# Designing a nanobody against an ATP cone protein

The target is an ATP cone domain-containing protein from Pseudomonas syringae group genomosp. 7. Its site is mostly helical, with a hydrophobic patch bordered by charged side chains, chiefly arginines.

Target sequence: FERVQLRELMVIKKTGRKVPFNRDKLVRSFEVALRKRPVERDRIERAVSGIVRRLESSGETEISCEQIGLQVLEAMKSLDDVGFVRYAS

The binder is a 119-residue nanobody, which starts as: EVQLVESGGGVVQPGGSLRLSCAASGSTFSESTLAWYRQAPGKQRELVALITADRFTFSADSVKGRFTISRVNAKDTVYLQMNSLRPEDTALYYCYMYYQKGDEGSDYWGQGTLVTVSS

Numbering runs sequentially along each chain, without an antibody scheme. All structures and binding outcomes here are computed, and none has been tested experimentally.

At the start, binder Tyr37, Leu47 and Leu50 cover the patch formed by target Val82, Phe84 and Val85, while acidic residues in the binder's CDR3 loop meet target Arg28, Arg35 and Arg86. Each design edits the parent sequence, meaning the best one so far.

## 1. Y96V

Binder Tyr96, in CDR3, rests against target Val82 and Val85. Should Y96V be considered a gain-of-binding edit?

Prediction: No, it loses binding by a wide margin. The nanobody can no longer be placed reliably, perhaps because valine is too short to cover the patch.

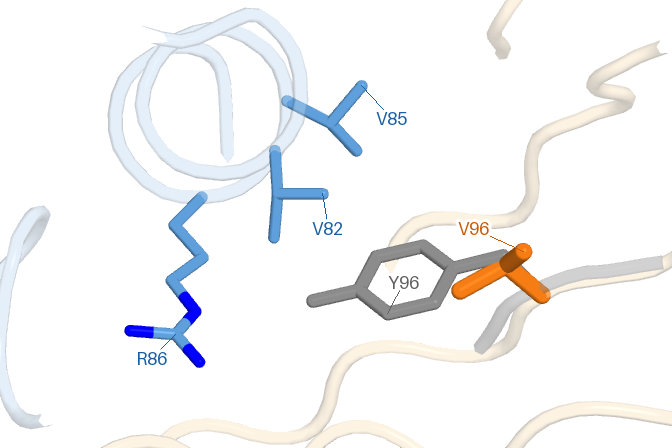
Y96V laid onto the parent's pose, with the old side chain gray, the new one orange, and target Val82, Val85 and Arg86 blue. Only one of the repeated predictions is pictured each time, with dashes for its possible hydrogen bonds; only those that persist from model to model count as bonds in the text.

## 2. Y98G

Binder Tyr98, also in CDR3, lies against target Arg86 and Ser89. How does Y98G stack up against the parent sequence?

Prediction: Far behind it. No dependable binding arrangement emerges. Glycine removes the side chain and loosens the backbone, and either change could be responsible.

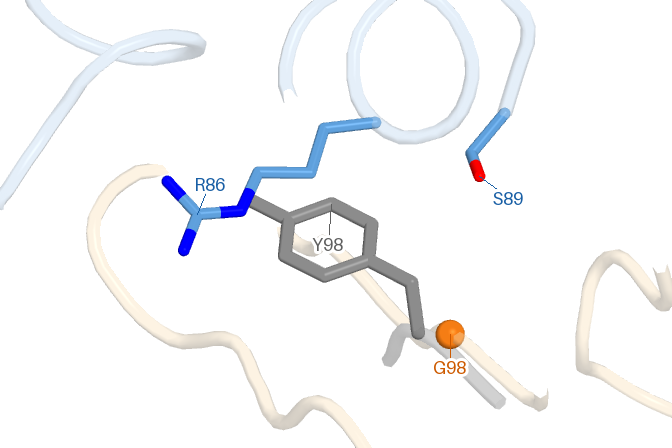
Y98G beside target Arg86 and Ser89.

## 3. D103E

In CDR3, binder Asp103 forms a salt bridge with target Arg28 and a backbone hydrogen bond to Arg35. True or false: D103E binds less tightly than the parent sequence?

Prediction: False; it binds more tightly. Glu103 keeps these interactions and also touches target Val32. Its extra methylene probably supplies nonpolar contact while preserving the charge pairing. D103E is carried forward.

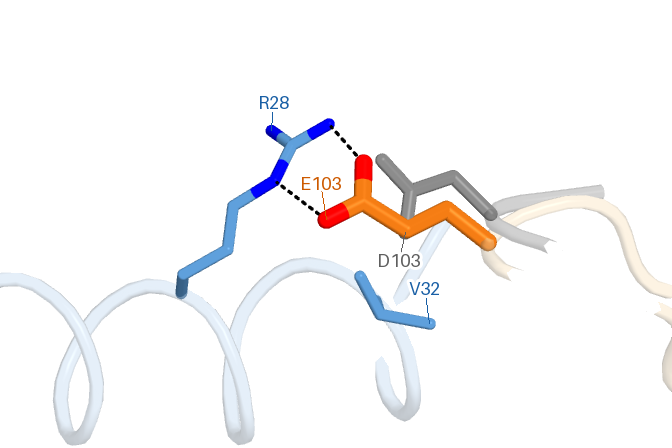
D103E with target Arg28 and Val32.

## 4. T52S

Binder Thr52, in CDR2, only grazes target Ala88 and Ser89. Is the T52S design expected to bind more strongly?

Prediction: No, it appears to bind more weakly. Ser52 makes no lasting contact, and binder Glu103 loses touch with target Val32. Removing the methyl group may shift how this particular parent sits on the target.

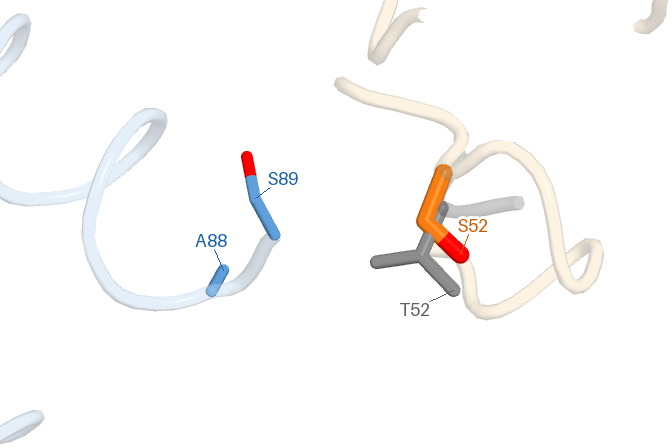
T52S near target Ala88 and Ser89.

## 5. Y98W

Y98W enlarges the binder ring that leans on target Arg86 and Ser89. Does this design gain or lose affinity?

Prediction: It loses a great deal of affinity. Its position on the target becomes uncertain. Tryptophan may be too bulky for the space, so being aromatic does not seem sufficient here.

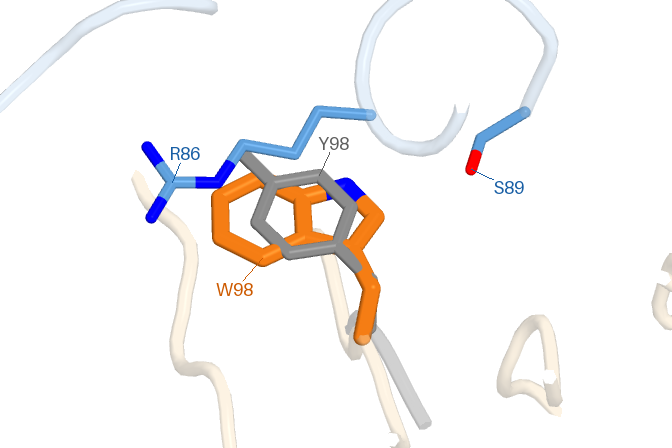
Y98W alongside target Arg86 and Ser89.

## 6. Y96V

In the parent sequence carrying D103E, binder Tyr96 touches target Val82 and Val85 and also hydrogen-bonds to Arg86. Does Y96V bind more tightly in this setting?

Prediction: No; binding is much weaker. Again there is no trustworthy placement, suggesting that Glu103 cannot make up for the missing ring.

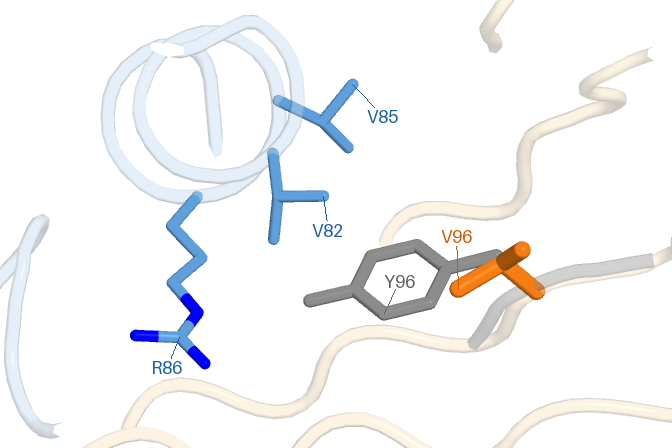
Y96V laid onto the parent's pose, with target Val82, Val85 and Arg86.

## 7. Y98V

Y98V puts a small, branched side chain where binder Tyr98 meets target Arg86 and Ser89. Does it count as a gain-of-binding edit?

Prediction: No, it loses binding, though less severely than glycine or tryptophan. Val98 still contacts Arg86 but misses Ser89, so it probably replaces only part of tyrosine's surface.

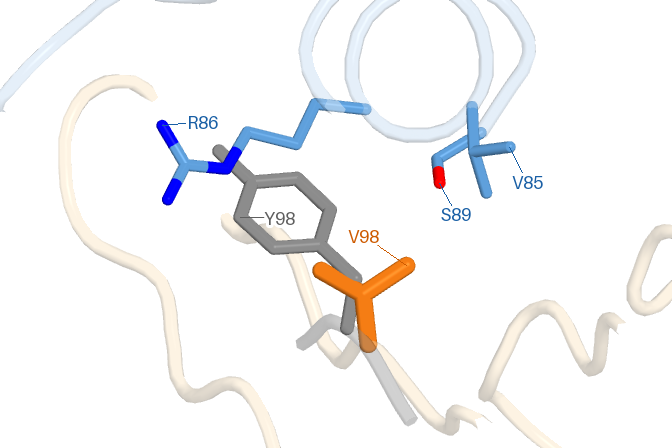
Y98V with target Val85, Arg86 and Ser89.

## 8. Y98D

Y98D swaps the same binder tyrosine, next to target Arg86 and Ser89, for an acid. Where does this design stand relative to the parent sequence?

Prediction: Far behind it. The complex has no well-defined arrangement. A nearby arginine does not guarantee a useful salt bridge, and short, charged aspartate probably lacks the packing surface this position needs.

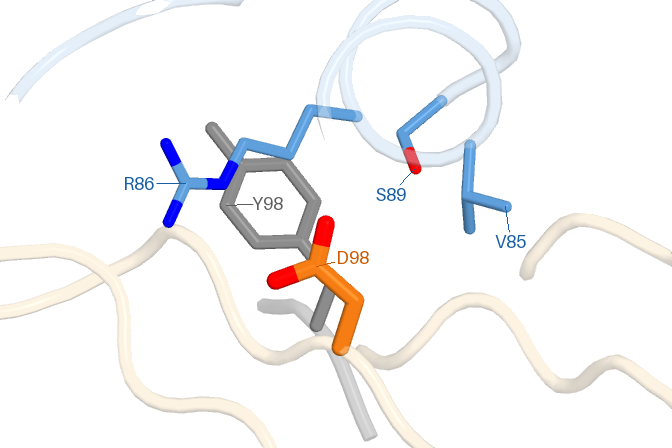
Y98D near target Val85, Arg86 and Ser89.

## 9. Y96E

Binder Tyr96 covers target Val82 and Val85 while hydrogen-bonding to Arg86. True or false: Y96E binds less tightly than the parent sequence?

Prediction: True, and by a large margin. No reliable docking is found. Burying a carboxylate against valines means stripping away its water, which likely costs more than attraction to Arg86 can repay.

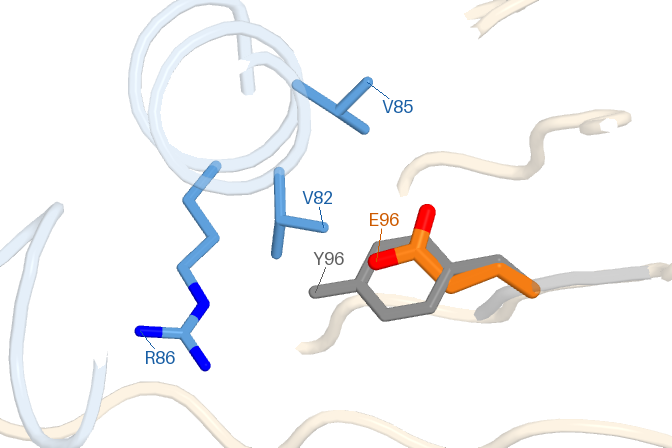
Y96E laid onto the parent's pose, beside target Val82, Val85 and Arg86.

## 10. T33N

Binder Thr33, in CDR1, touches target Ser89 and hydrogen-bonds to it. Is T33N expected to strengthen binding?

Prediction: Yes, it appears to bind more strongly. Asn33 hydrogen-bonds to the backbone of target Val85 instead. Binder Thr52 settles against target Ala88, while binder Leu50 and Tyr98 lose contact with Ala88 and Ser89, respectively. The longer amide may anchor better on the helix backbone than threonine does on a mobile serine. T33N joins D103E in the parent sequence.

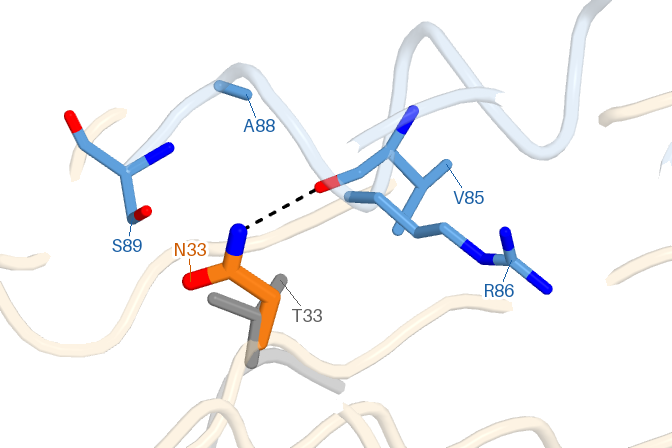
T33N with target Val85, Arg86, Ala88 and Ser89.

## 11. E104R

Binder Glu104, in CDR3, now makes only glancing contact with target Arg35. Does reversing its charge with E104R gain or lose affinity?

Prediction: Neither; affinity is about unchanged. Arg104 brings positive charge close to Arg35, and binder Leu50 regains target Ala88. Flexible side chains and surrounding water may soften the repulsion. The edit is not kept.

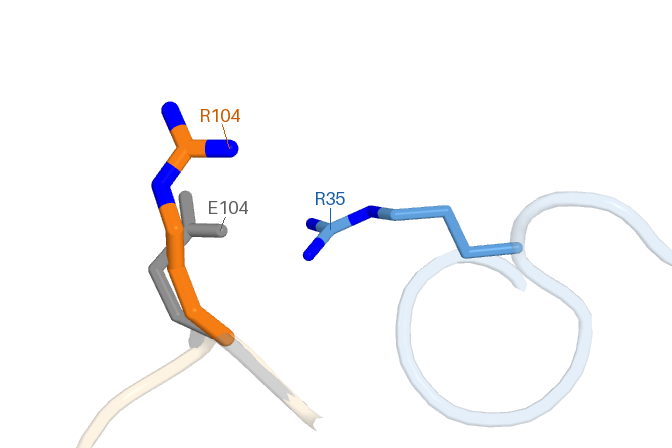
E104R beside target Arg35.

## 12. F58Y

Binder Phe58, in CDR2, sits against target Lys77 and Phe84. Does F58Y bind more tightly than the parent sequence?

Prediction: No, binding is essentially unchanged. Tyr58 retains the packing and adds a hydrogen bond to Lys77, which may merely replace bonds to water. Phe58 stays.

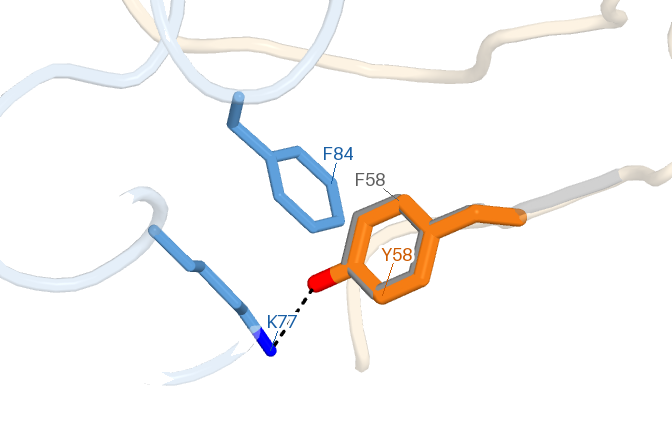
F58Y with target Lys77 and Phe84.

## 13. T52V

Binder Thr52 now rests on target Ala88, and T52V exchanges its hydroxyl for a methyl. Should this be considered a gain-of-binding edit?

Prediction: No, it loses binding. Val52 touches target Ser89 as well as Ala88, so the contacts do not explain the loss. The position may prefer a polar group.

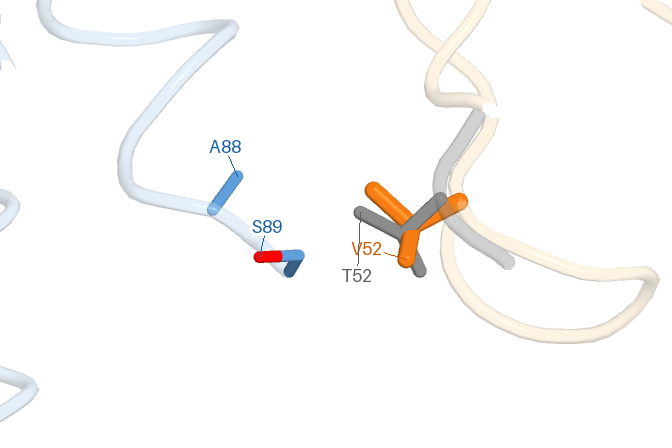
T52V next to target Ala88 and Ser89.

## 14. T52L

T52L places a larger hydrophobic side chain where binder Thr52 meets target Ala88. How does it stack up against the parent sequence?

Prediction: Far behind it. Leu52 still touches Ala88, leaving no obvious explanation in the contacts. Crowding may add to the cost of losing the hydroxyl.

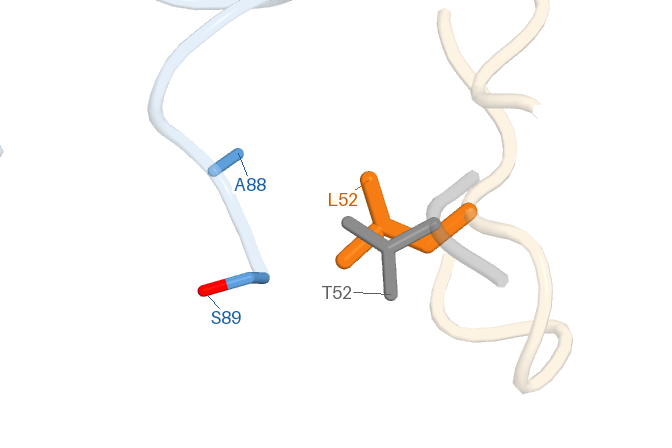
T52L with target Ala88 and Ser89.

## 15. Y96F

Binder Tyr96 lies on target Val82 and Val85 and hydrogen-bonds to Arg86. True or false: Y96F, which removes its hydroxyl, binds less tightly?

Prediction: False; binding is roughly equal. Phe96 keeps the valine contacts without the hydrogen bond, suggesting that the ring does most of the work. The parent sequence retains Tyr96.

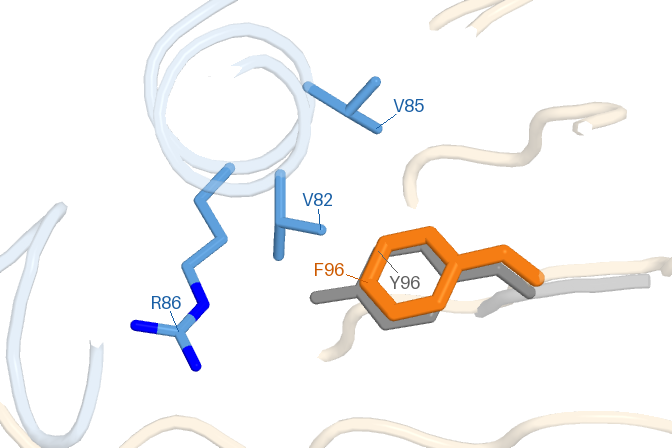
Y96F beside target Val82, Val85 and Arg86.

## 16. E104D

E104D shortens the binder acid that brushes target Arg35. Is this design expected to bind more strongly?

Prediction: No, it appears comparable. Asp104 forms a salt bridge with Arg35, but together with E104R, this suggests that charge here matters little. Glu104 stays.

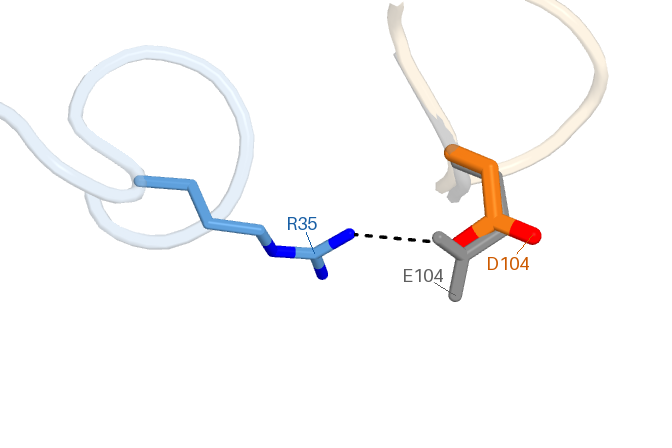
E104D near target Arg35.

## 17. Y96L

Y96L puts an aliphatic side chain in place of the binder ring contacting target Val82, Val85 and Arg86. Does it gain or lose affinity?

Prediction: It loses affinity, though less than valine or glutamate does. Leu96 touches only Val85, which binder Tyr37 also contacts anew. Leucine seems to be a partial substitute for a ring that spans Val82 and Val85.

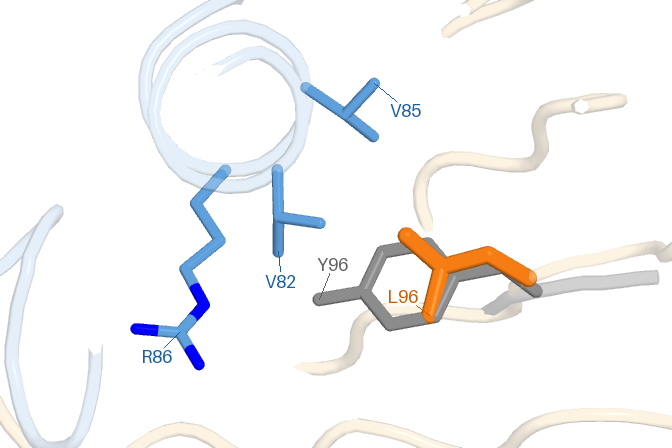
Y96L with target Val82, Val85 and Arg86.

## 18. T52S

With Asn33 in the parent sequence, binder Thr52 leans on target Ala88. Does T52S bind more tightly in this setting?

Prediction: Yes, it binds more tightly. Ser52 only skims target Ala88 and Ser89, but binder Asn33 gains a hydrogen bond to the backbone of target Arg86. Binder Tyr37 and Leu50 also regain target Val85 and Ala88, respectively.

The parents here and in design 4 differ only by T33N, so the effect of serine appears to depend on position 33. The smaller side chain may let Asn33 settle closer to the helix. T52S is kept.

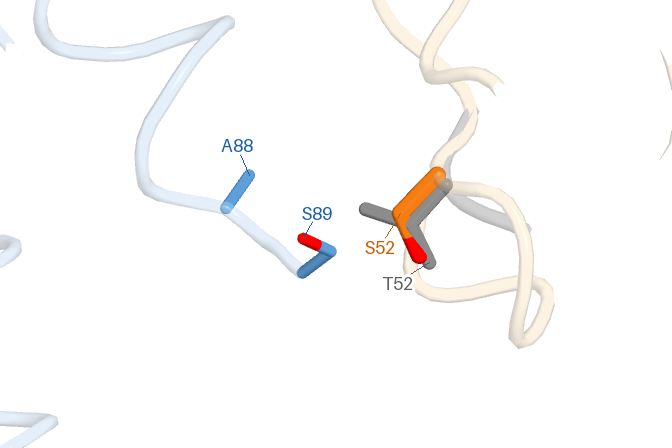
T52S beside target Ala88 and Ser89.

## The resulting binder and its interface

The best design overall combines T33N, T52S and D103E. Its predicted binding is far better than the starting design's, and its interface is modelled with confidence.

Final sequence: EVQLVESGGGVVQPGGSLRLSCAASGSTFSESNLAWYRQAPGKQRELVALISADRFTFSADSVKGRFTISRVNAKDTVYLQMNSLRPEDTALYYCYMYYQKGEEGSDYWGQGTLVTVSS

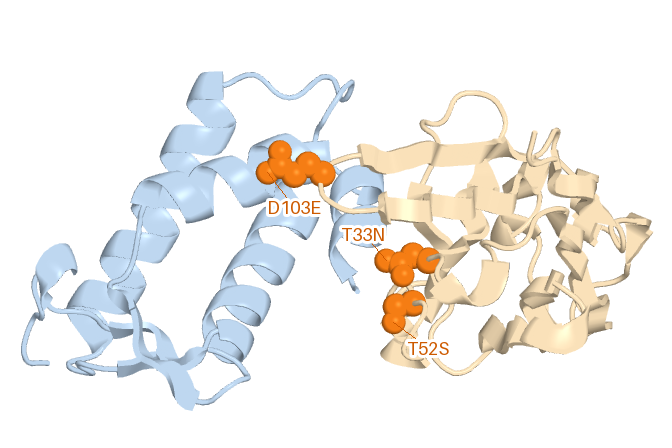
The whole final complex, with the target pale blue, the binder pale orange, and the side chains changed by T33N, T52S and D103E as orange spheres.

The predictions favor hydrophobic cover over target Val82, Phe84, Val85 and Ala88. Binder Ala35, Tyr37, Leu47, Leu50, Phe56 and Trp109 contribute, although no edit tests them. Binder positions 96 and 98 are especially sensitive. Position 96 does best with tyrosine or phenylalanine, and position 98 with tyrosine. Smaller aliphatic or acidic replacements are disfavored at both, as are glycine and tryptophan at 98.

Around this core, the predictions favor glutamate at binder position 103, reaching target Arg28 and Val32, and asparagine at binder position 33, bonding to the target backbone. Binder position 52 suits a small polar residue: serine alongside Asn33, but threonine alongside Thr33. Valine and especially leucine are disfavored there.

Binder Asp107 pairs with target Arg86, but its importance is untested. Binder position 58 accepts phenylalanine or tyrosine and position 104 accepts either charge, so an added hydrogen bond or salt bridge at those positions brings no clear predicted gain.